# Nanobody substitutions against a tRNA methyltransferase

The target is tRNA (pseudouridine(54)-N(1))-methyltransferase from Methanospirillum hungatei JF-1.

Target sequence: MTSFTVIGHTACTDASFPLDDLPGKGGRMDLLCRAVASSLFLSHGIREDTTCDIMLLGQPHPGRIIRFDGSALRSLSPDERNIASSIKRALAIPAGKTFREAGPGLLTRKGTLADQLSEKHYAVLDESGVDIRKVATEELPDAFLLSDNRNFSDDEMELIRDIPKYSLGPAIVHADHAIVLILNEIDRRRSGWI

Starting nanobody, numbered sequentially along the chain: QVQLVETGGGLVQPGGSLRLSCTASGFTFSDSGFRWVRQAPGKGLEWLSGIYAHINLKTYADSVKGRFTISRDNAKNTLYLQMNSLQPDDTAVYFCAAYVPDPSGSPRGSYPYVYWGQGTQVTVSS

Structure prediction before any mutation:
Amino acid sequence: MTSFTVIGHTACTDASFPLDDLPGKGGRMDLLCRAVASSLFLSHGIREDTTCDIMLLGQPHPGRIIRFDGSALRSLSPDERNIASSIKRALAIPAGKTFREAGPGLLTRKGTLADQLSEKHYAVLDESGVDIRKVATEELPDAFLLSDNRNFSDDEMELIRDIPKYSLGPAIVHADHAIVLILNEIDRRRSGWI
Amino acid sequence: QVQLVETGGGLVQPGGSLRLSCTASGFTFSDSGFRWVRQAPGKGLEWLSGIYAHINLKTYADSVKGRFTISRDNAKNTLYLQMNSLQPDDTAVYFCAAYVPDPSGSPRGSYPYVYWGQGTQVTVSS
């Protein structure tokens, strides 16, 4: 099981955003949709052992989490519009502190980064981290934290100070590309290619 | 030098309990995060529980949630794992791992160093 949490610092937290302006009125919802797609889609199917959580910290009510669970997902396609429609559907239901199902493999709750960190053992994907190629397979965690196009906030930095940080390579890449790189690293290790 | 020493392992019957200790030296214990990890014979590492330094946050793997409890005593530089309702598939070598912040203080590149103990054997058998 591989899990991702991707922080959307400005992402809209209700269903009001238009599907034709994900970067603007969606508060960079386009970045989160691409991260979901990169986490879950293969050429022919979905990664059934992968979960992607997006954290929506924009207005009106920061602190909404939407989980895409590859083991249970049905009828999702990789295009941004389809993924954003699923996000709107999840945002349209009332949420409390525990996950509530908005569809097969689509869950939502209210929560914080601390709540996410309490559920699994995370590493942070960060360009300043230790080269992941120097990390033994048995030492890799099963969960990865990424930021959107913004740096981690001061409060977020305090929460992650004692969490390992890994680099995926010399180029600084967007979250969706970082997800592809870490999944490829994991795939290669599991198949014996390294 | 950094040192982590696990103790408290041994043989226990199914349904029994053990308390593991991990005594640390050579770094600032109170600023560090910790994890308990186990390795059953012929298996990979399984991450069991973690405790964060700065927010007193605790994590548990689903396989041990409700049965195992992580705690720390900063005055004694000791990490604990209380293990209840032990079953034969809990048989493993148990390790503590420390996530020690880089003392160099680099603002941009500070990330924890990871240190491992030698492990202590837990055997659950009739």
């Amino acid at each position: 099981m591989t899990s991702f949490t991707v922080i959307g610092h400005t992402a809209c937290t209700d269903a009001s955003f238009p599907l034709d302006d994900l970067p603007g009125k969606g508060g960079r919802m386009d970045l989160l949709c691409r991260a979901v797609a990169s986490s879950l889609f293969l050429s022919h199917g979905i990664r059934e052992d992968t979960t992607c959580d997006i954290m929506l910290l924009g207005q009106p009510h920061p602190g909404r989490i939407i989980r895409f669970d590859g083991s249970a997902l049905r009828s999702l396609s990789p295009d941004e519009r389809n993924i954003a429609s699923s996000i709107k559907r999840a945002l349209a239901i009332p949420a409390g502190k525990t996950f509530r199902e908005a569809g097969p493999g689509l869950l939502t709750r209210k929560g914080t980064l601390a709540d996410q960190l309490s559920e699994k053992h995370y590493a942070v994907l960060d360009e300043s981290g230790v080269d992941i190629r120097k990390v033994a397979t048995e030492e890799l965690p099963d969960a990865f934290l990424l930021s959107d196009n913004r740096n981690f906030s001061d409060d977020e930095m305090e929460l992650i100070r004692d969490i390992p940080k890994y680099s995926l390579g010399p180029a600084i890449v967007h979250a969706d590309h970082a997800i592809v790189l870490i999944l490829n690293e994991i795939d290669r290790r599991r198949s014996g290619w390294i | 030098q950094v040192q982590l020493v696990e103790t408290g392992g041994g043989l226990v019957q199914p349904g029994g309990s053990l308390r593991l200790s991990c005594t640390a030296s050579g770094f600032t214990f109170s600023d560090s995060g910790f994890r308990w990890v186990r390795q059953a014979p012929g298996k990979g590492l399984e991450w069991l529980s973690g405790i964060y330094a700065h927010i007193n946050l605790k994590t548990y793997a689903d396989s041990v949630k409700g049965r195992f409890t992580i705690s720390r005593d900063n005055a004694k530089n000791t990490l604990y794992l209380q293990m209840n309702s032990l079953q034969p598939d809990d048989t493993a070598v148990y390790f503590c791992a420390a996530y020690v912040p880089d003392p160099s203080g680099s603002p941009r590149g500070s990330y924890p160093y990871v240190y491992w103990g030698q492990g202590t054997q837990v055997t659950v058998s009739s």

All structures and binding effects described here are computed rather than measured.

## CDR3 and CDR2 around target Asp162 and Lys165

Introduced into the starting binder, Pro112Leu is predicted to be neutral for binding. Proline and leucine at this CDR3 position both rest on target Asp162, Ile163 and Pro164, which suggests that either nonpolar side chain serves. Binder Pro107 newly reaches target Met157, and binder Arg108 reaches target Ser128 and Asn151, without evident benefit. The starting design remains the running best.

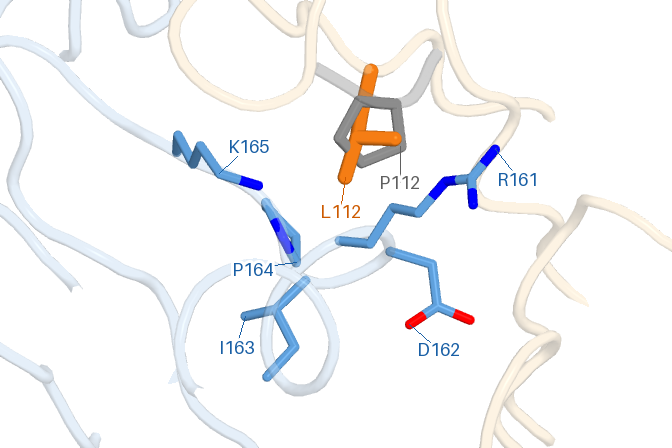
Pro112Leu beside target Arg161 to Lys165, with the old side chain in gray, the new one in orange and target residues in blue. These views use one predicted model apiece and draw its polar contacts as dashes; a bond that most other predictions lack is treated as absent in the text.

With Gly109Phe, the binder likely ranks alongside the running best. This CDR3 glycine has no stable target contact, and the new ring only grazes target Ser128, so it probably buries little surface. Binder Tyr52 trades target Asp162 for Leu117, and binder Asp31 meets target Arg161. The substitution is not kept.

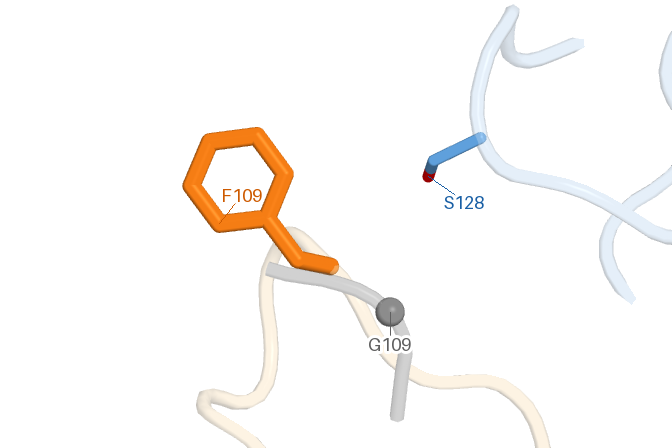
Gly109Phe with target Ser128.

The predicted effect of Ala53Ser/Gly109Phe/Tyr111Ile on target engagement is a slight improvement. In CDR2, Ser53 keeps alanine's backbone hydrogen bond to target Asp162 and adds one through its hydroxyl. In CDR3, Phe109 now lies against target Asp126, Met157 and Lys165, while Ile111 retains tyrosine's contact with target Lys165 but not Val130. The backbone of binder Ser110 also bonds to target Lys165. The smaller residue at 111 may give the ring room to settle, but this trial cannot apportion the gain. All three substitutions are carried forward.

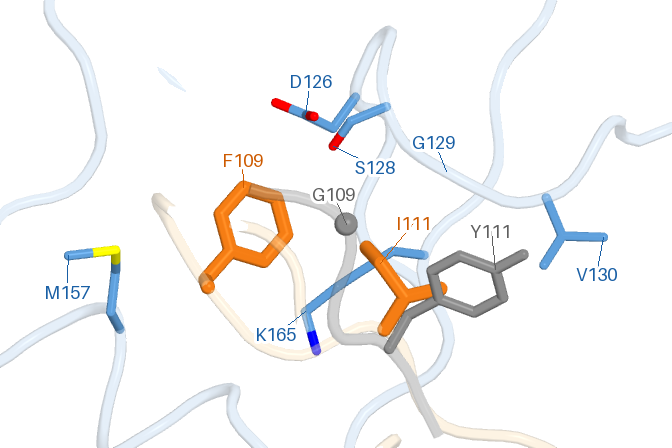
Tyr111Ile and Gly109Phe with target Asp126, Val130, Met157 and Lys165.

Modeling suggests that, upon Tyr52Leu, the binder gains affinity for the target. Tyrosine at this CDR2 position touches only target Ile163 in the running best, whereas leucine touches Asp162 as well. New hydrogen bonds join the backbone of binder Asp31 to target Arg161, and binder His54 to the backbone of target Glu158. Removing the broad, rigid ring may let the neighboring loops sit closer. Leu52 is kept.

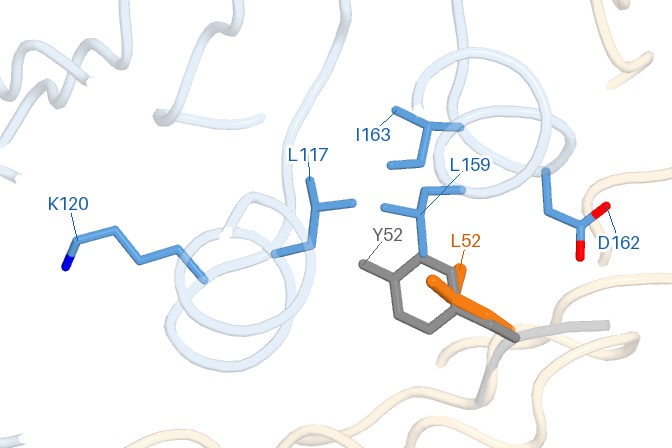
Tyr52Leu with target Leu117, Lys120, Leu159, Asp162 and Ile163.

Once Leu52Ala/Leu57His/Phe109Met is introduced, the predicted interaction weakens greatly. In the running best, binder Leu52 covers target Asp162 and Ile163, Leu57 of CDR2 meets target Leu117 and Ser118, and binder Phe109 lies among target Asp126, Phe152, Ile160 and Lys165. The variant cannot be placed reliably on the target. Lost hydrophobic packing is a plausible cause, though no single substitution can be blamed. All three are discarded.

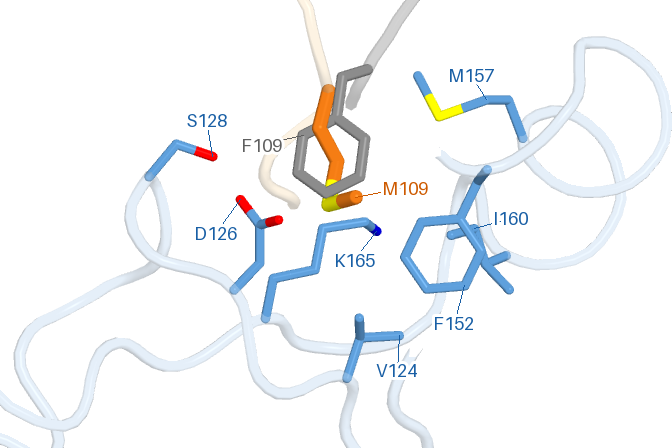
Phe109Met with target Asp126, Phe152, Met157, Ile160 and Lys165.

What Leu52Arg does to predicted binding is reduce it sharply. Leucine's packing on target Asp162 and Ile163 gives way to an uncertain binding mode, leaving no new contacts to interpret. The long, charged side chain may be hard to accommodate in this version of the binder. Leu52 stays.

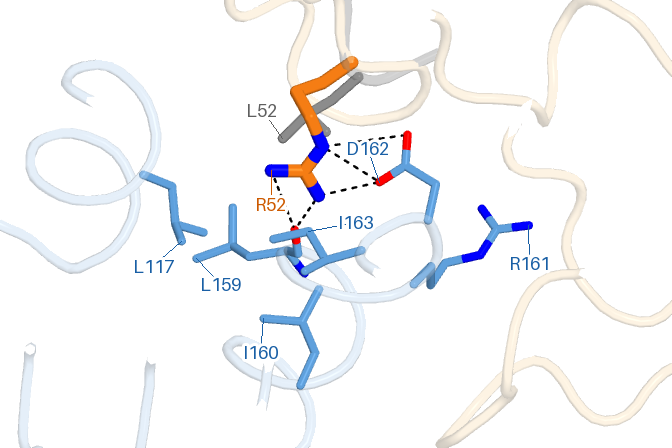
Leu52Arg with target Leu117 and Leu159 to Ile163.

## The CDR3 segment from 109 to 114

Introduced into the running best, Phe109Asp is a predicted setback for binding. The ring's contacts with target Asp126, Phe152, Ile160 and Lys165 disappear, and aspartate merely brushes target Ser128. Among other shifts, binder Trp116 loses target Glu139, while binder Arg35 gains a hydrogen bond to the backbone of target Asp162. A short carboxylate probably suits neither the hydrophobic part of this patch nor the negative charge of target Asp126. Phe109 is retained.

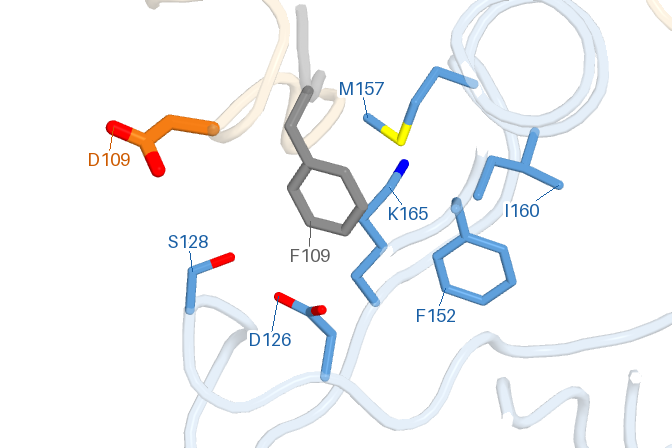
Phe109Asp with target Asp126, Ser128, Phe152, Ile160 and Lys165.

With Ser110Pro, the binder likely ranks slightly above the running best. Both residues lean on target Arg161 and form a backbone hydrogen bond to target Lys165, so the contacts do not explain the difference. Proline restricts backbone rotation and may help hold CDR3 in its bound shape. Pro110 is carried forward.

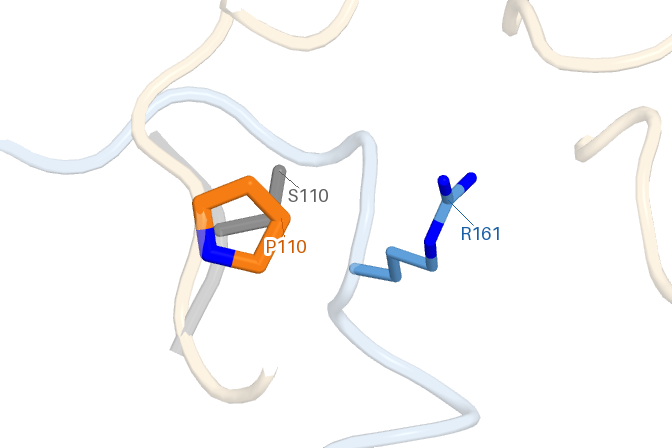
Ser110Pro with target Arg161.

The computed effect of Pro112Leu/Tyr113Lys/Val114Leu on target engagement is an improvement. Binder Leu114 reaches target Glu139, whereas valine had no lasting contact. Binder Leu112 keeps target Asp162 and Ile163 but releases Pro164, and position 113 has no steady partner before or after. Binder Arg35 gains a hydrogen bond to the backbone of target Asp162, although binder Phe109 loses target Phe152, and binder Pro110 and Ile111 lose target Lys165. The longer reach at 114 may help, but the substitutions are not separated here, and Pro112Leu was neutral alone in the starting design. All three enter the running best.

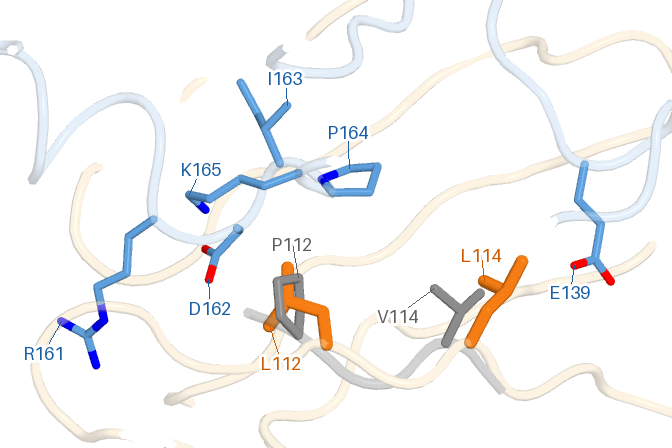
Pro112Leu and Val114Leu with target Glu139 and Arg161 to Lys165.

Modeling suggests that, upon Leu112Asn, the binder loses affinity. Asparagine still touches target Asp162 and adds a hydrogen bond to the backbone of target Arg161, but it gives up target Ile163. Despite some gains elsewhere, binder Arg35 loses its bond to target Asp162, and binder Tyr99 leaves target His121. The new polar contacts apparently do not repay the nonpolar packing that leucine and proline both supply. Leu112 stays.

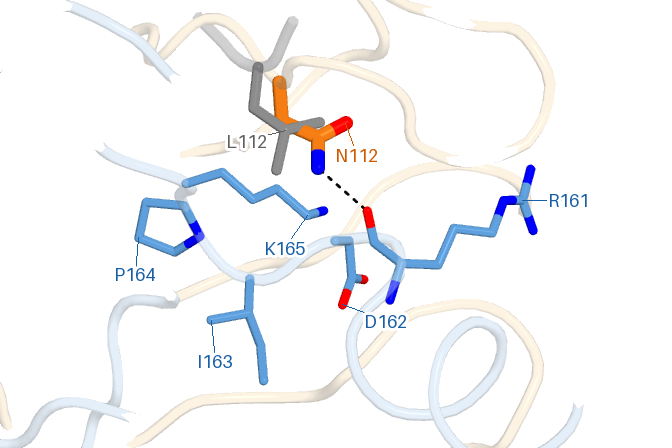
Leu112Asn with target Arg161 to Lys165.

## The loops facing target His121 and Asp162

Once Arg35Thr/Thr59Leu/Tyr99Leu is introduced, the interaction is expected to weaken severely. In the running best, Arg35 of CDR1 hydrogen-bonds to target His121 and the backbone of target Asp162, Thr59 of CDR2 touches target Ser118, and Tyr99 of CDR3 rests on target His121 and Pro164. No dependable complex emerges for the variant. Shortening both the arginine and the tyrosine may undo the contacts around target His121, but the individual effects are unresolved. The running best is unchanged.

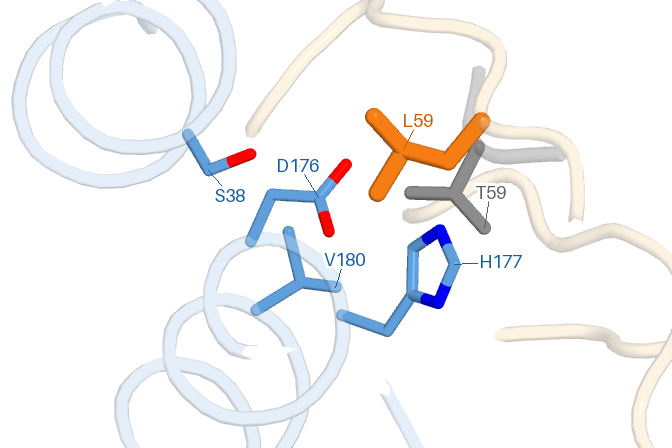
Thr59Leu with target Ser38, Asp176, His177 and Val180, the old binder being laid onto the new pose.

What Leu52Arg does to predicted binding, relative to the present running best, is essentially nothing. Arginine preserves leucine's packing on target Asp162 and Ile163, forms a salt bridge with that aspartate, and hydrogen-bonds to the backbone of target Leu159. Losses may offset these gains, since binder Arg35 no longer bonds to target Asp162 and binder Trp116 parts from target Glu139. The same substitution was very damaging before the changes at binder positions 110 and 112 to 114, so its effect appears to depend on CDR3. Leu52 is retained.

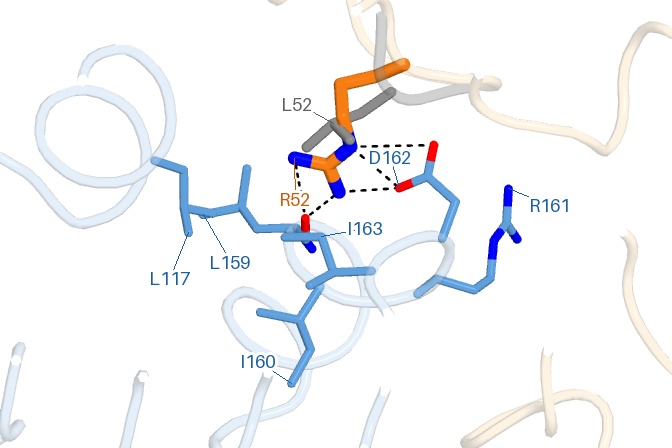
Leu52Arg with target Leu117, Leu159, Asp162 and Ile163.

Introduced into this binder, Tyr99Asn is a large predicted setback for binding. Tyrosine spans target His121 and Pro164, whereas asparagine only skims target Asp162 and Pro164. Binder Arg35 also loses its packing on target His121 and its bond to target Asp162, and binder His54 shifts from target Arg161 to Glu158 and Leu159. The aromatic ring probably fills space and supports its neighbors, consistent with the triple variant containing Tyr99Leu. Tyr99 stays.

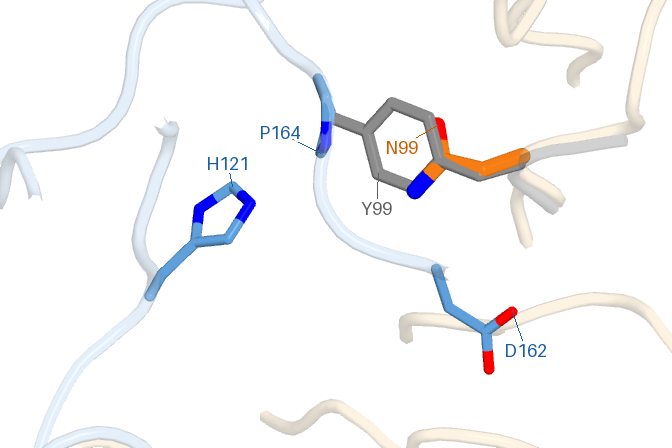
Tyr99Asn with target His121, Asp162 and Pro164.

With Ser53Lys, the binder likely ranks below the running best. The backbone hydrogen bond to target Asp162 survives, but simple packing replaces the hydroxyl's bond, and lysine's positive charge lands near target Arg161. Binder Arg35 also loses its hydrogen bonds to target His121 and Asp162. Repulsion and added bulk plausibly disturb a site that accepts alanine and serine. Ser53 is retained.

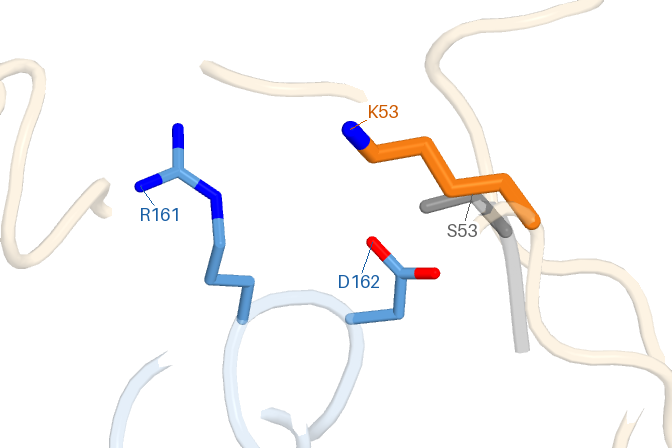
Ser53Lys with target Arg161 and Asp162.

## The middle of CDR3

The predicted effect of Gly105Ser on target engagement is an improvement over the running best. Neither residue makes a persistent target contact, so any benefit is probably indirect. Further along the loop, binder Arg108, Phe109 and Ile111 gain contacts with target Met157, Ile160 and Gly129, respectively. Serine is less flexible than glycine and may favor a loop shape that presents these residues well. Ser105 is kept.

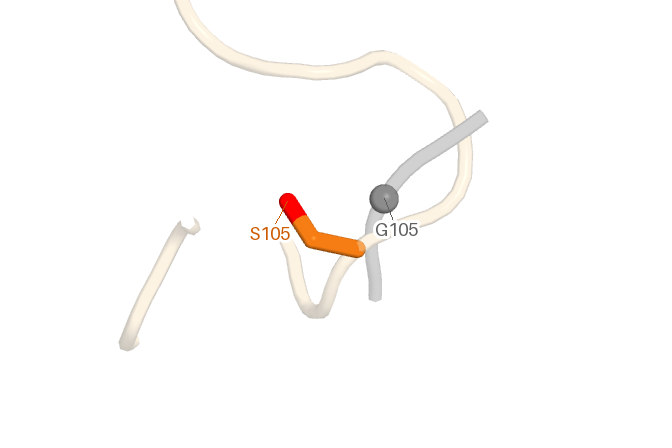
Gly105Ser, with no target residue close enough to be drawn.

## The interface as a whole

The overall best design carries Tyr52Leu/Ala53Ser/Gly105Ser/Gly109Phe/Ser110Pro/Tyr111Ile/Pro112Leu/Tyr113Lys/Val114Leu. It is predicted to bind far better than the starting nanobody, and its interface is modeled with confidence.

Final sequence: QVQLVETGGGLVQPGGSLRLSCTASGFTFSDSGFRWVRQAPGKGLEWLSGILSHINLKTYADSVKGRFTISRDNAKNTLYLQMNSLQPDDTAVYFCAAYVPDPSSSPRFPILKLYWGQGTQVTVSS

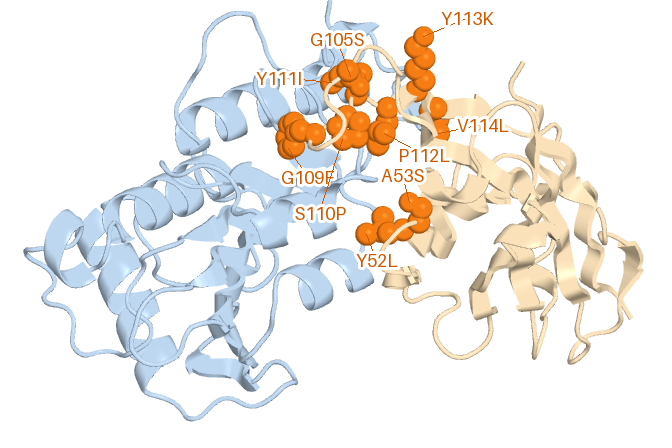
The final complex, with the target in pale blue, the binder in pale orange and side chains that differ from the start as orange spheres.

The predictions favor a binder that surrounds target Arg161 to Lys165 while also holding target His121. Binder Tyr99 and Arg35 link these two sites, and the evidence for a large aromatic residue at 99 is the more direct, since Arg35 is never changed alone. Against target Asp162 and Ile163, the favored binder residues are leucine at 52, a small hydrogen-bonding side chain at 53 and a nonpolar one at 112. Phenylalanine suits binder position 109 when the loop lets it reach target Met157 and Ile160. Serine at 105 and proline at 110 are also favored, possibly because they restrain CDR3. Binder Leu57 on target Leu117, and binder Trp47, Leu114 and Trp116 on target Glu139, extend the modeled interface, though their separate contributions are untested.

The predictions disfavor short polar or acidic replacements at binder positions 99, 109 and 112, lysine at 53 beside target Arg161, and trimming several packing side chains together. Arginine at 52 is neutral at best, even with a salt bridge, so a new polar contact is best judged together with the contacts it displaces and the loops around it.